# An antibody Fv against a fungal Arf GTPase activating protein

The starting design is an antibody Fv lying across a mostly helical surface of an Arf GTPase activating protein from Fungi incertae sedis.

Target: MSTRFQRTADKSLNQKHAKILKTCLDRLENKYCADCKKKDPRWASWNLGIFVCITCSGTHRSMGTHISRVKSVDLDTWTPEQVENMVLWGNTKANLYWEANLENKRPPER

Starting design: VH: QVQLQESGPGLVAPSQSLSITCTVSGFSLTSKAVNWVRQPPGKGLEWLGMIYNNGGAYYNSALKSRLSISKDNSKSQVFLKMNSLHTDDTARYYCARPSYSVGDYWGQGTTVTVSS VL: DIVLTQSPASLSASVGETVTITCRASGNIDDNLAWYQQKQGKSPQLLVYYADLLEDGVPSRFSGSGSGTQYSLKINSLQPDDFGSYYCQHFYDEDKTFGGGTKLEIK

Predicted complex (target, then binder):
Amino acid sequence: MSTRFQRTADKSLNQKHAKILKTCLDRLENKYCADCKKKDPRWASWNLGIFVCITCSGTHRSMGTHISRVKSVDLDTWTPEQVENMVLWGNTKANLYWEANLENKRPPER
Amino acid sequence: QVQLQESGPGLVAPSQSLSITCTVSGFSLTSKAVNWVRQPPGKGLEWLGMIYNNGGAYYNSALKSRLSISKDNSKSQVFLKMNSLHTDDTARYYCARPSYSVGDYWGQGTTVTVSS
Amino acid sequence: DIVLTQSPASLSASVGETVTITCRASGNIDDNLAWYQQKQGKSPQLLVYYADLLEDGVPSRFSGSGSGTQYSLKINSLQPDDFGSYYCQHFYDEDKTFGGGTKLEIK
Repeated sequence: MSTRFQRTADKSLNQKHAKILKTCLDRLENKYCADCKKKDPRWASWNLGIFVCITCSGTHRSMGTHISRVKSVDLDTWTPEQVENMVLWGNTKANLYWEANLENKRPPER
Repeated sequence: QVQLQESGPGLVAPSQSLSITCTVSGFSLTSKAVNWVRQPPGKGLEWLGMIYNNGGAYYNSALKSRLSISKDNSKSQVFLKMNSLHTDDTARYYCARPSYSVGDYWGQGTTVTVSS
Repeated sequence: DIVLTQSPASLSASVGETVTITCRASGNIDDNLAWYQQKQGKSPQLLVYYADLLEDGVPSRFSGSGSGTQYSLKINSLQPDDFGSYYCQHFYDEDKTFGGGTKLEIK
């Protein structure tokens, strides 16, 4: 059981993270699922730095956590590292990086 | 304890190249990005560019043709190079570590004067 | 190519007064905005991020507000330590430009 002070601090941090993630999702690059382009993704692969819809999140979950680590923007608690990675990347930058580093390979089809 | 420290040449002639090193401690360059910002004497702040944890770099579009940012993760060093210097490049140069896209840790800056 | 316009460029005020500094963006930046304080001869220090989130350790007399293209930094009950320069910065896209700054001087 966390202390009252720790629980209050955790709530404040969670509120800040919710604002930050909302602000990320409001950016044009993140308004559409990184994989299938469905509008208003509410899930994320936080290690890949992309926002995805619930359907594509299920596909990512099936790949294993060594490839993709999925969280819900709405339902999960995020660590600073996880939020920072979403802020650092985003759908356009992450997709361009992964495609460039794979050369003639393609991202898995979903 | 997060620290960043800039080291540069002090005085450089026009048309030459500038090289500045940012040495970091208290965090790993494999986990955080680093920004470069400059400030001409008596003037405002100008963002120059950043290097991501994975080594990808992005630059101020107005200066992109003259800038190069690189790093050595094992030495905890980030490098800024600027070519074809003008006297207008005289400034105090900072490196900063962003948190949530904003700079929350800054070096003390190093002054570079571009003069004959 | 988002440009930030700060106003006023300079401002004189007395200890105890309340001041407001504005930052206008040439396009929507969706709260991707930070405010920094820079005292003479020192590095900038973060005050506010994401338009209205206060950085840890910053006094609550500082507050950020706004949305879209219009943002403000408010300083209630000015203290002697608050005099210096203030900058906004956006991070909406890859060009993370600063505003021109506002110099806050003691009257």

VL faces the target's Lys16, Lys19, Ile20, Thr23 and Arg27, meeting both lysines with aspartates. VH reaches His17, Ile20, Val83 and Glu84 through CDR-H3, and Leu88, Trp89, Lys93 and Tyr97 through CDR-H2. Binder residues are marked VH or VL, unmarked residues are the target's, and numbering is sequential along each chain.

Every structure and outcome here is a computed prediction, not a measurement. Each variant is built on the incumbent, the best design so far, and compared with it.

## CDR-H3 and the VL surface

VH Tyr100 hydrogen-bonds to His17, rests against His17, Ile20 and Val83, and makes a backbone hydrogen bond to Glu84. How does predicted affinity change with valine in its place?

It falls sharply, and the complex has no reliable modelled arrangement. Valine is probably too short to fill the space between these helices, and it lacks a hydroxyl for His17.

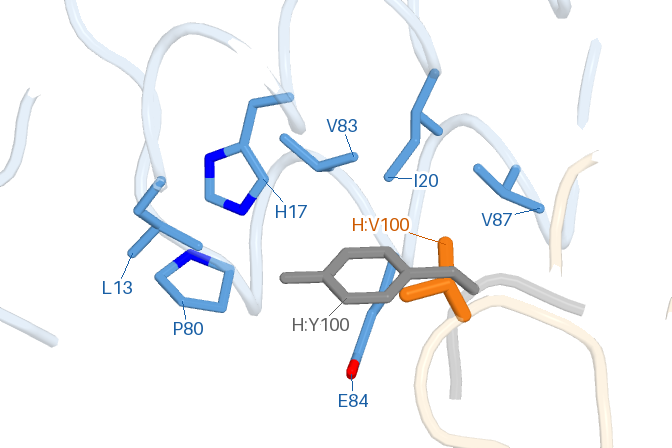
Valine (orange) in place of VH Tyr100 (gray), with the target's His17, Ile20, Val83 and Glu84 in blue. These views use one predicted model apiece and draw its polar contacts as dashes; only those that persist from model to model count as bonds in the text.

Is threonine in place of VH Tyr100 expected to increase affinity when paired with lysine in place of VL Asp52, a salt-bridge partner of Lys19?

No, a large decrease is expected, and the binder's placement becomes uncertain. Threonine's short reach and repulsion between the lysines could both contribute.

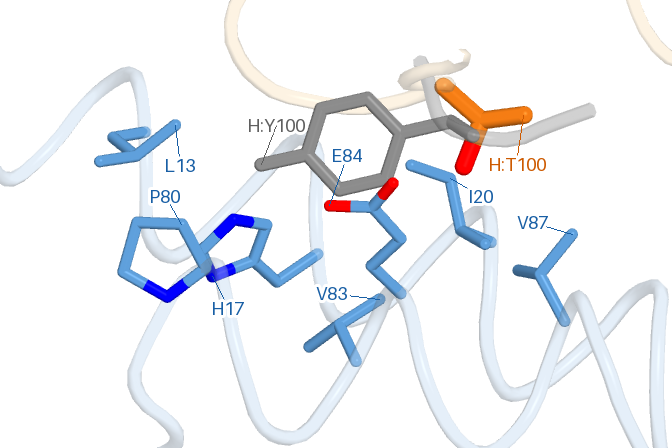
Threonine in place of VH Tyr100, near His17, Ile20 and Val83.

VL Tyr50 lies against Ile20 and Thr23, with a backbone hydrogen bond to Lys19. Is isoleucine in its place likely to reinforce the interaction?

No, it likely undermines it. Isoleucine touches Lys19 and Thr23 but gives up Ile20 and the hydrogen bond. New contacts appear, including a salt bridge from VL Asp30 to Lys31, while VL Asp31 loses Lys19 and VL Leu53 loses Lys16. The ring may help seat VL along this helix.

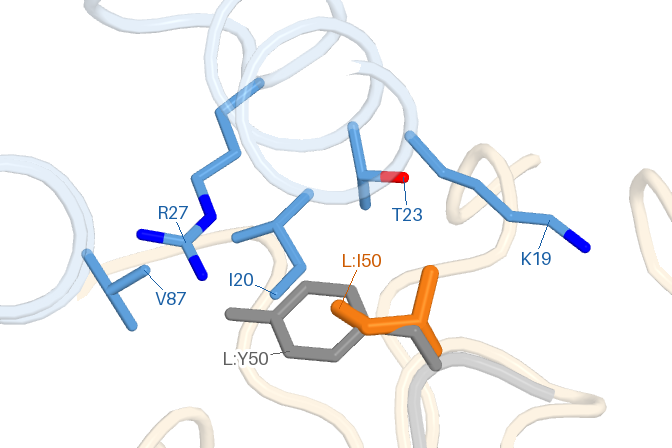
Isoleucine in place of VL Tyr50, near Lys19, Ile20 and Thr23.

## The VL framework and CDR-H1

The framework residue VL Tyr49 only grazes Lys16 and Ile20. What happens to predicted affinity with lysine in its place?

It drops steeply, leaving no dependable pose. The ring may support neighbouring loops, and a positive charge beside Lys16 is probably unwelcome too.

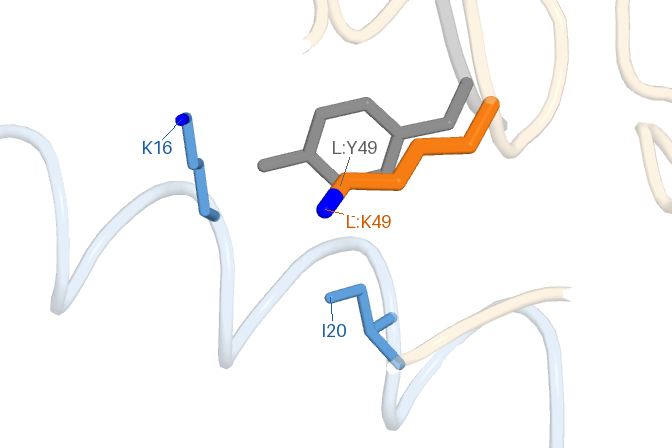
Lysine in place of VL Tyr49, near Lys16 and Ile20.

VH Lys32 just reaches Glu84. Is phenylalanine in its place expected to increase affinity?

No, a large loss is expected, with no clear docking arrangement. Even with so little contact, lysine may supply useful attraction to the acidic Glu84.

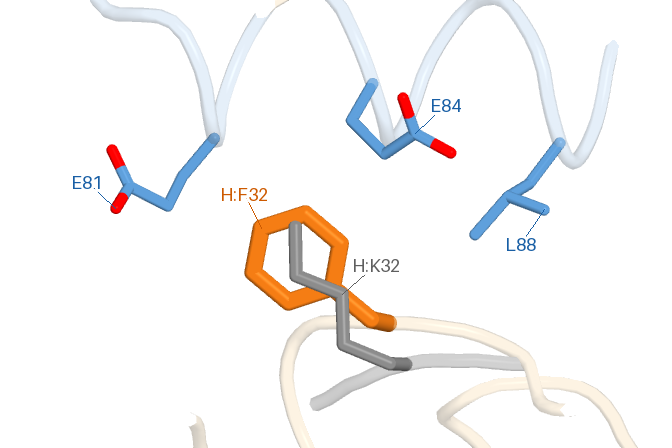
Phenylalanine in place of VH Lys32, near Glu81, Glu84 and Leu88.

## The VH loops and the aspartates at Lys19

VL Asp31 touches Lys19 and forms a salt bridge with it. Is the interaction likely to be reinforced by lysine there, together with phenylalanine in place of VH Tyr100, the partner of His17?

No, it is likely much weakened, and no trustworthy pose emerges. Phenylalanine keeps the ring without the hydroxyl, while lysine reverses a complementary charge. Either could be responsible.

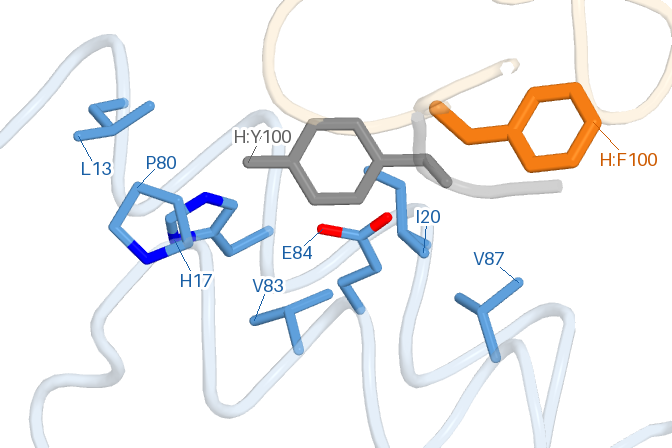
Phenylalanine in place of VH Tyr100, near His17, Ile20 and Val83.

VH Ser101 brushes Glu84 and Val87. How does predicted affinity respond to leucine in its place?

It rises, and this variant becomes the incumbent. Leucine settles against Val87, and VH Tyr100 adds packing against Glu84. Covering the nonpolar valine with a nonpolar side chain plausibly explains the gain.

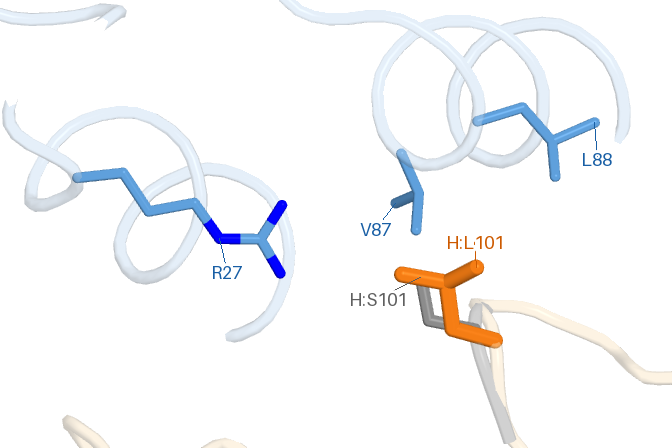
Leucine in place of VH Ser101, near Arg27, Val87 and Leu88.

In this incumbent, VH Asn53 of CDR-H2 leans on Leu88. Should we expect higher affinity with serine in its place?

No, a decrease is expected. Serine loses Leu88 and only skims Trp89, suggesting that it is too short for this gap.

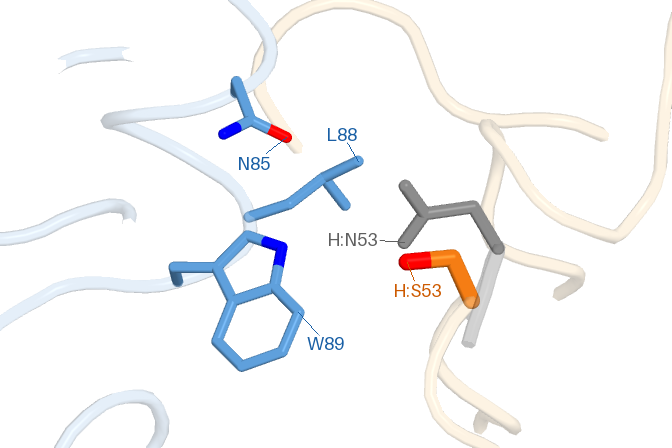
Serine in place of VH Asn53, near Asn85, Leu88 and Trp89.

Is phenylalanine in place of VH Leu101, which covers Val87, likely to strengthen the interaction?

No, it likely weakens it greatly. Phenylalanine still meets Val87, so the contacts do not explain the loss. Perhaps a broad, rigid ring fits less comfortably than leucine.

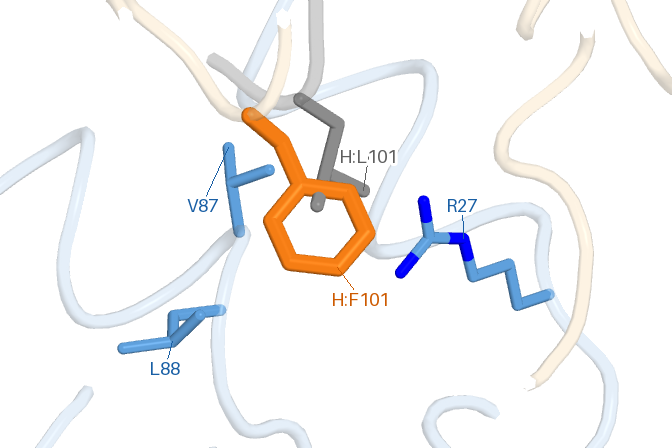
Phenylalanine in place of VH Leu101, near Arg27, Val87 and Leu88.

VH Tyr100 now touches His17, Ile20, Val83 and Glu84, and VL Asp52 still pairs with Lys19. Where does predicted affinity go with arginine in place of the tyrosine and asparagine in place of the aspartate?

Far down, and the pose is unresolved. Arginine brings charge into a partly nonpolar site, and asparagine cannot form a salt bridge. Their effects cannot be separated here.

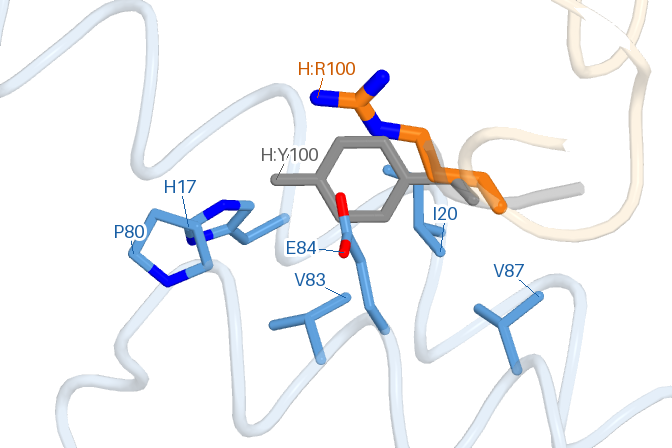
Arginine in place of VH Tyr100, near His17, Ile20 and Glu84.

## CDR-H2, CDR-L1 and their surroundings

VH Asn54 contacts Trp89, and VL Asn32 hydrogen-bonds to Arg27. Are glycine in place of VH Asn54 and tyrosine in place of VL Asn32 expected to increase affinity?

Yes, an increase is expected, and both substitutions join the incumbent. The tyrosine lies against Thr23 and Arg27 and hydrogen-bonds to the Thr23 backbone, while VL Tyr92 gains a backbone hydrogen bond to Arg27. Glycine makes no lasting contact, and VH Tyr52 loses its packing against Lys93. The new ring is a plausible cause, but glycine may also relax its loop.

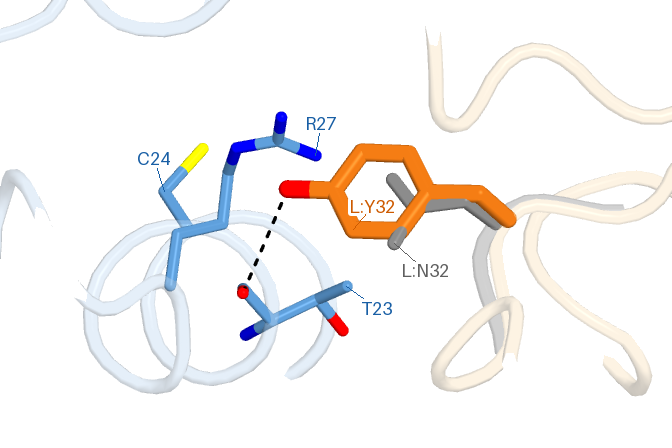
Tyrosine in place of VL Asn32, near Thr23, Cys24 and Arg27.

Is the interaction likely to be reinforced by valine in place of VL Tyr49, at the fringe of Lys16 and Ile20?

No, it is likely undermined severely. Valine grazes only Lys16, and VL Asp31 loses packing against Lys19. Since charged and nonpolar replacements both fare badly, the tyrosine may have a structural role that its sparse contacts conceal.

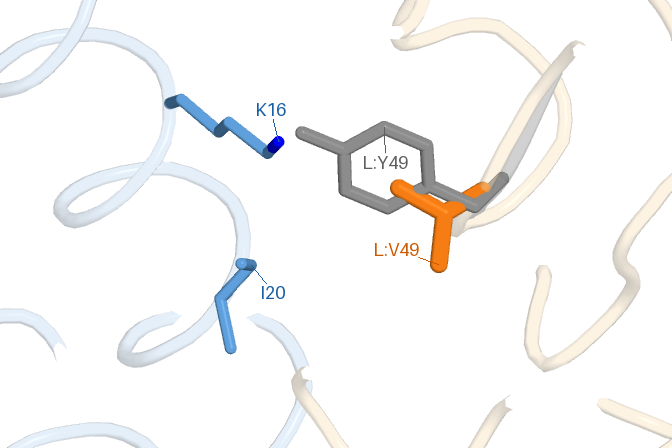
Valine in place of VL Tyr49, near Lys16 and Ile20.

What does leucine in place of VH Tyr100, among His17, Ile20 and Val83, do to predicted affinity?

It lowers it greatly. Leucine touches Ile20, Val83 and Glu84 and keeps the backbone hydrogen bond, but loses His17 altogether. Nonpolar bulk alone seems insufficient without the reach and hydroxyl to engage that histidine.

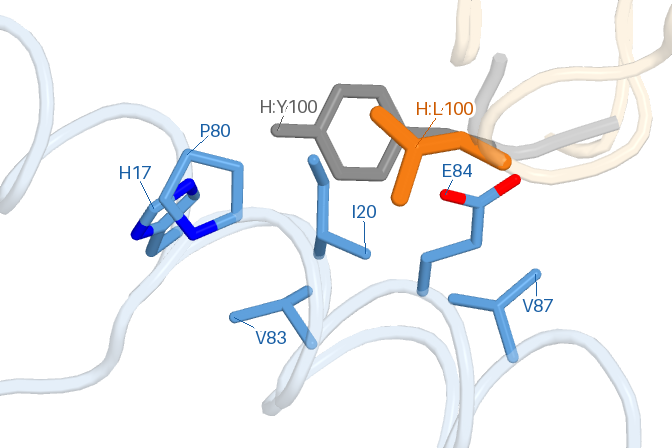
Leucine in place of VH Tyr100, near His17, Ile20, Val83 and Glu84.

VL Tyr32 covers Thr23 and Arg27, and VL Leu53 spans Lys16, Lys19 and Ile20. Is affinity expected to rise with histidine in place of the tyrosine and aspartate in place of the leucine?

No, a steep decline is expected, without a credible pose. Despite the nearby positive charges, aspartate may be a poor cover for Ile20 and the lysines' hydrocarbon stems. Histidine's smaller ring could also contribute.

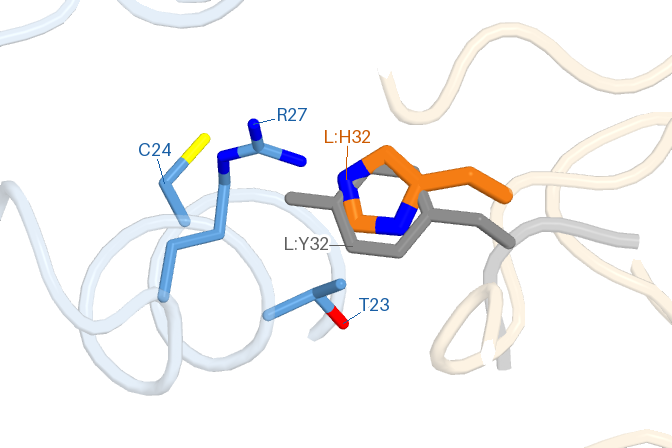
Histidine in place of VL Tyr32, near Thr23, Cys24 and Arg27.

VL Tyr32 also hydrogen-bonds to the Thr23 backbone. Is phenylalanine in its place likely to reinforce the interaction?

No, it likely leaves it about as it is, and the incumbent keeps tyrosine. The hydrogen bond goes, but the ring still covers Thr23 and Arg27. Elsewhere, VH Tyr52 and VH Gly54 engage Arg110, and VH Leu101 reaches Leu88. The hydroxyl appears dispensable, although those gains might offset its loss.

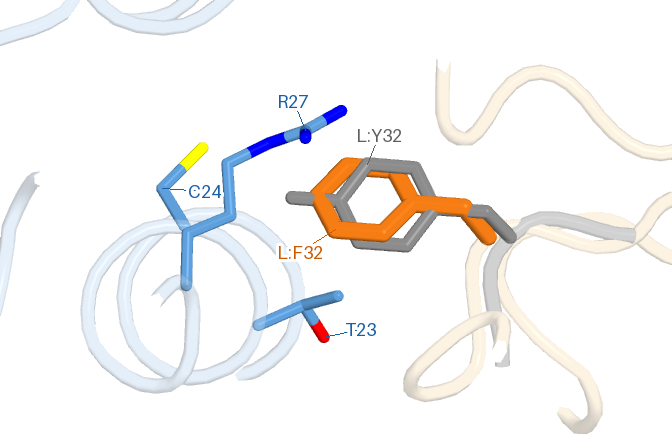
Phenylalanine in place of VL Tyr32, near Thr23, Cys24 and Arg27.

How does predicted affinity change when the only substitution is arginine in place of VH Tyr100, beside His17 and Glu84?

It falls heavily, and the binder cannot be placed with confidence. Any attraction to Glu84 apparently fails to replace tyrosine's fit.

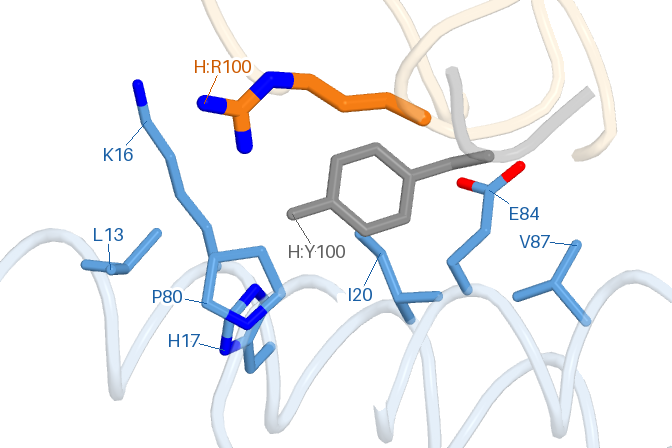
Arginine in place of VH Tyr100, laid onto the earlier design's pose, near His17, Ile20 and Glu84.

VL Asp30 makes only glancing contact with Thr23. Is isoleucine in its place expected to increase affinity?

Yes, an increase is expected, and the substitution is kept. Isoleucine rests against Asp26 and Arg27, probably adding buried surface while removing a negative charge near Asp26.

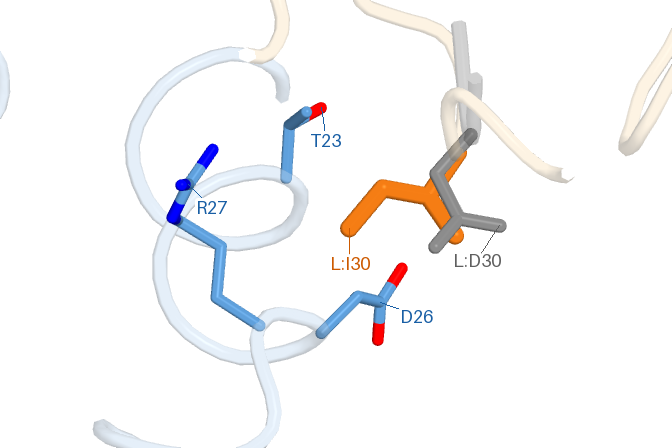
Isoleucine in place of VL Asp30, near Thr23, Asp26 and Arg27.

## The whole interface

The best design carries VH Gly54, VH Leu101, VL Ile30 and VL Tyr32. It is predicted to bind far better than the start, with a confidently modelled interface.

Final design: VH: QVQLQESGPGLVAPSQSLSITCTVSGFSLTSKAVNWVRQPPGKGLEWLGMIYNGGGAYYNSALKSRLSISKDNSKSQVFLKMNSLHTDDTARYYCARPSYLVGDYWGQGTTVTVSS VL: DIVLTQSPASLSASVGETVTITCRASGNIIDYLAWYQQKQGKSPQLLVYYADLLEDGVPSRFSGSGSGTQYSLKINSLQPDDFGSYYCQHFYDEDKTFGGGTKLEIK

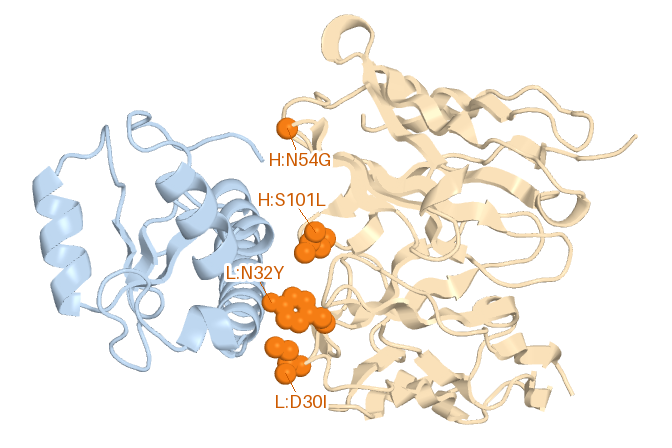
The final complex, with the target pale blue, the binder pale orange and the side chains that differ from the start as orange spheres.

What, then, does this target want? The predictions favor tyrosine at VH 100, engaging His17, Ile20 and Val83 at once, and leucine at VH 101 over Val87. Along Thr23, Asp26 and Arg27 they favor isoleucine at VL 30 and tyrosine or phenylalanine at VL 32, though the ring's benefit is seen only alongside VH Gly54. Around Lys16, Lys19 and Ile20, they favor keeping the aspartates at VL 31, 52 and 56 beside VL Tyr50 and VL Leu53.

They argue against replacing VH Tyr100, enlarging VH Leu101 to phenylalanine or shortening VH Asn53, and, less certainly, against removing the negative charges facing Lys19. They also favor leaving VL Tyr49 and VH Lys32 alone, however lightly those residues touch the target.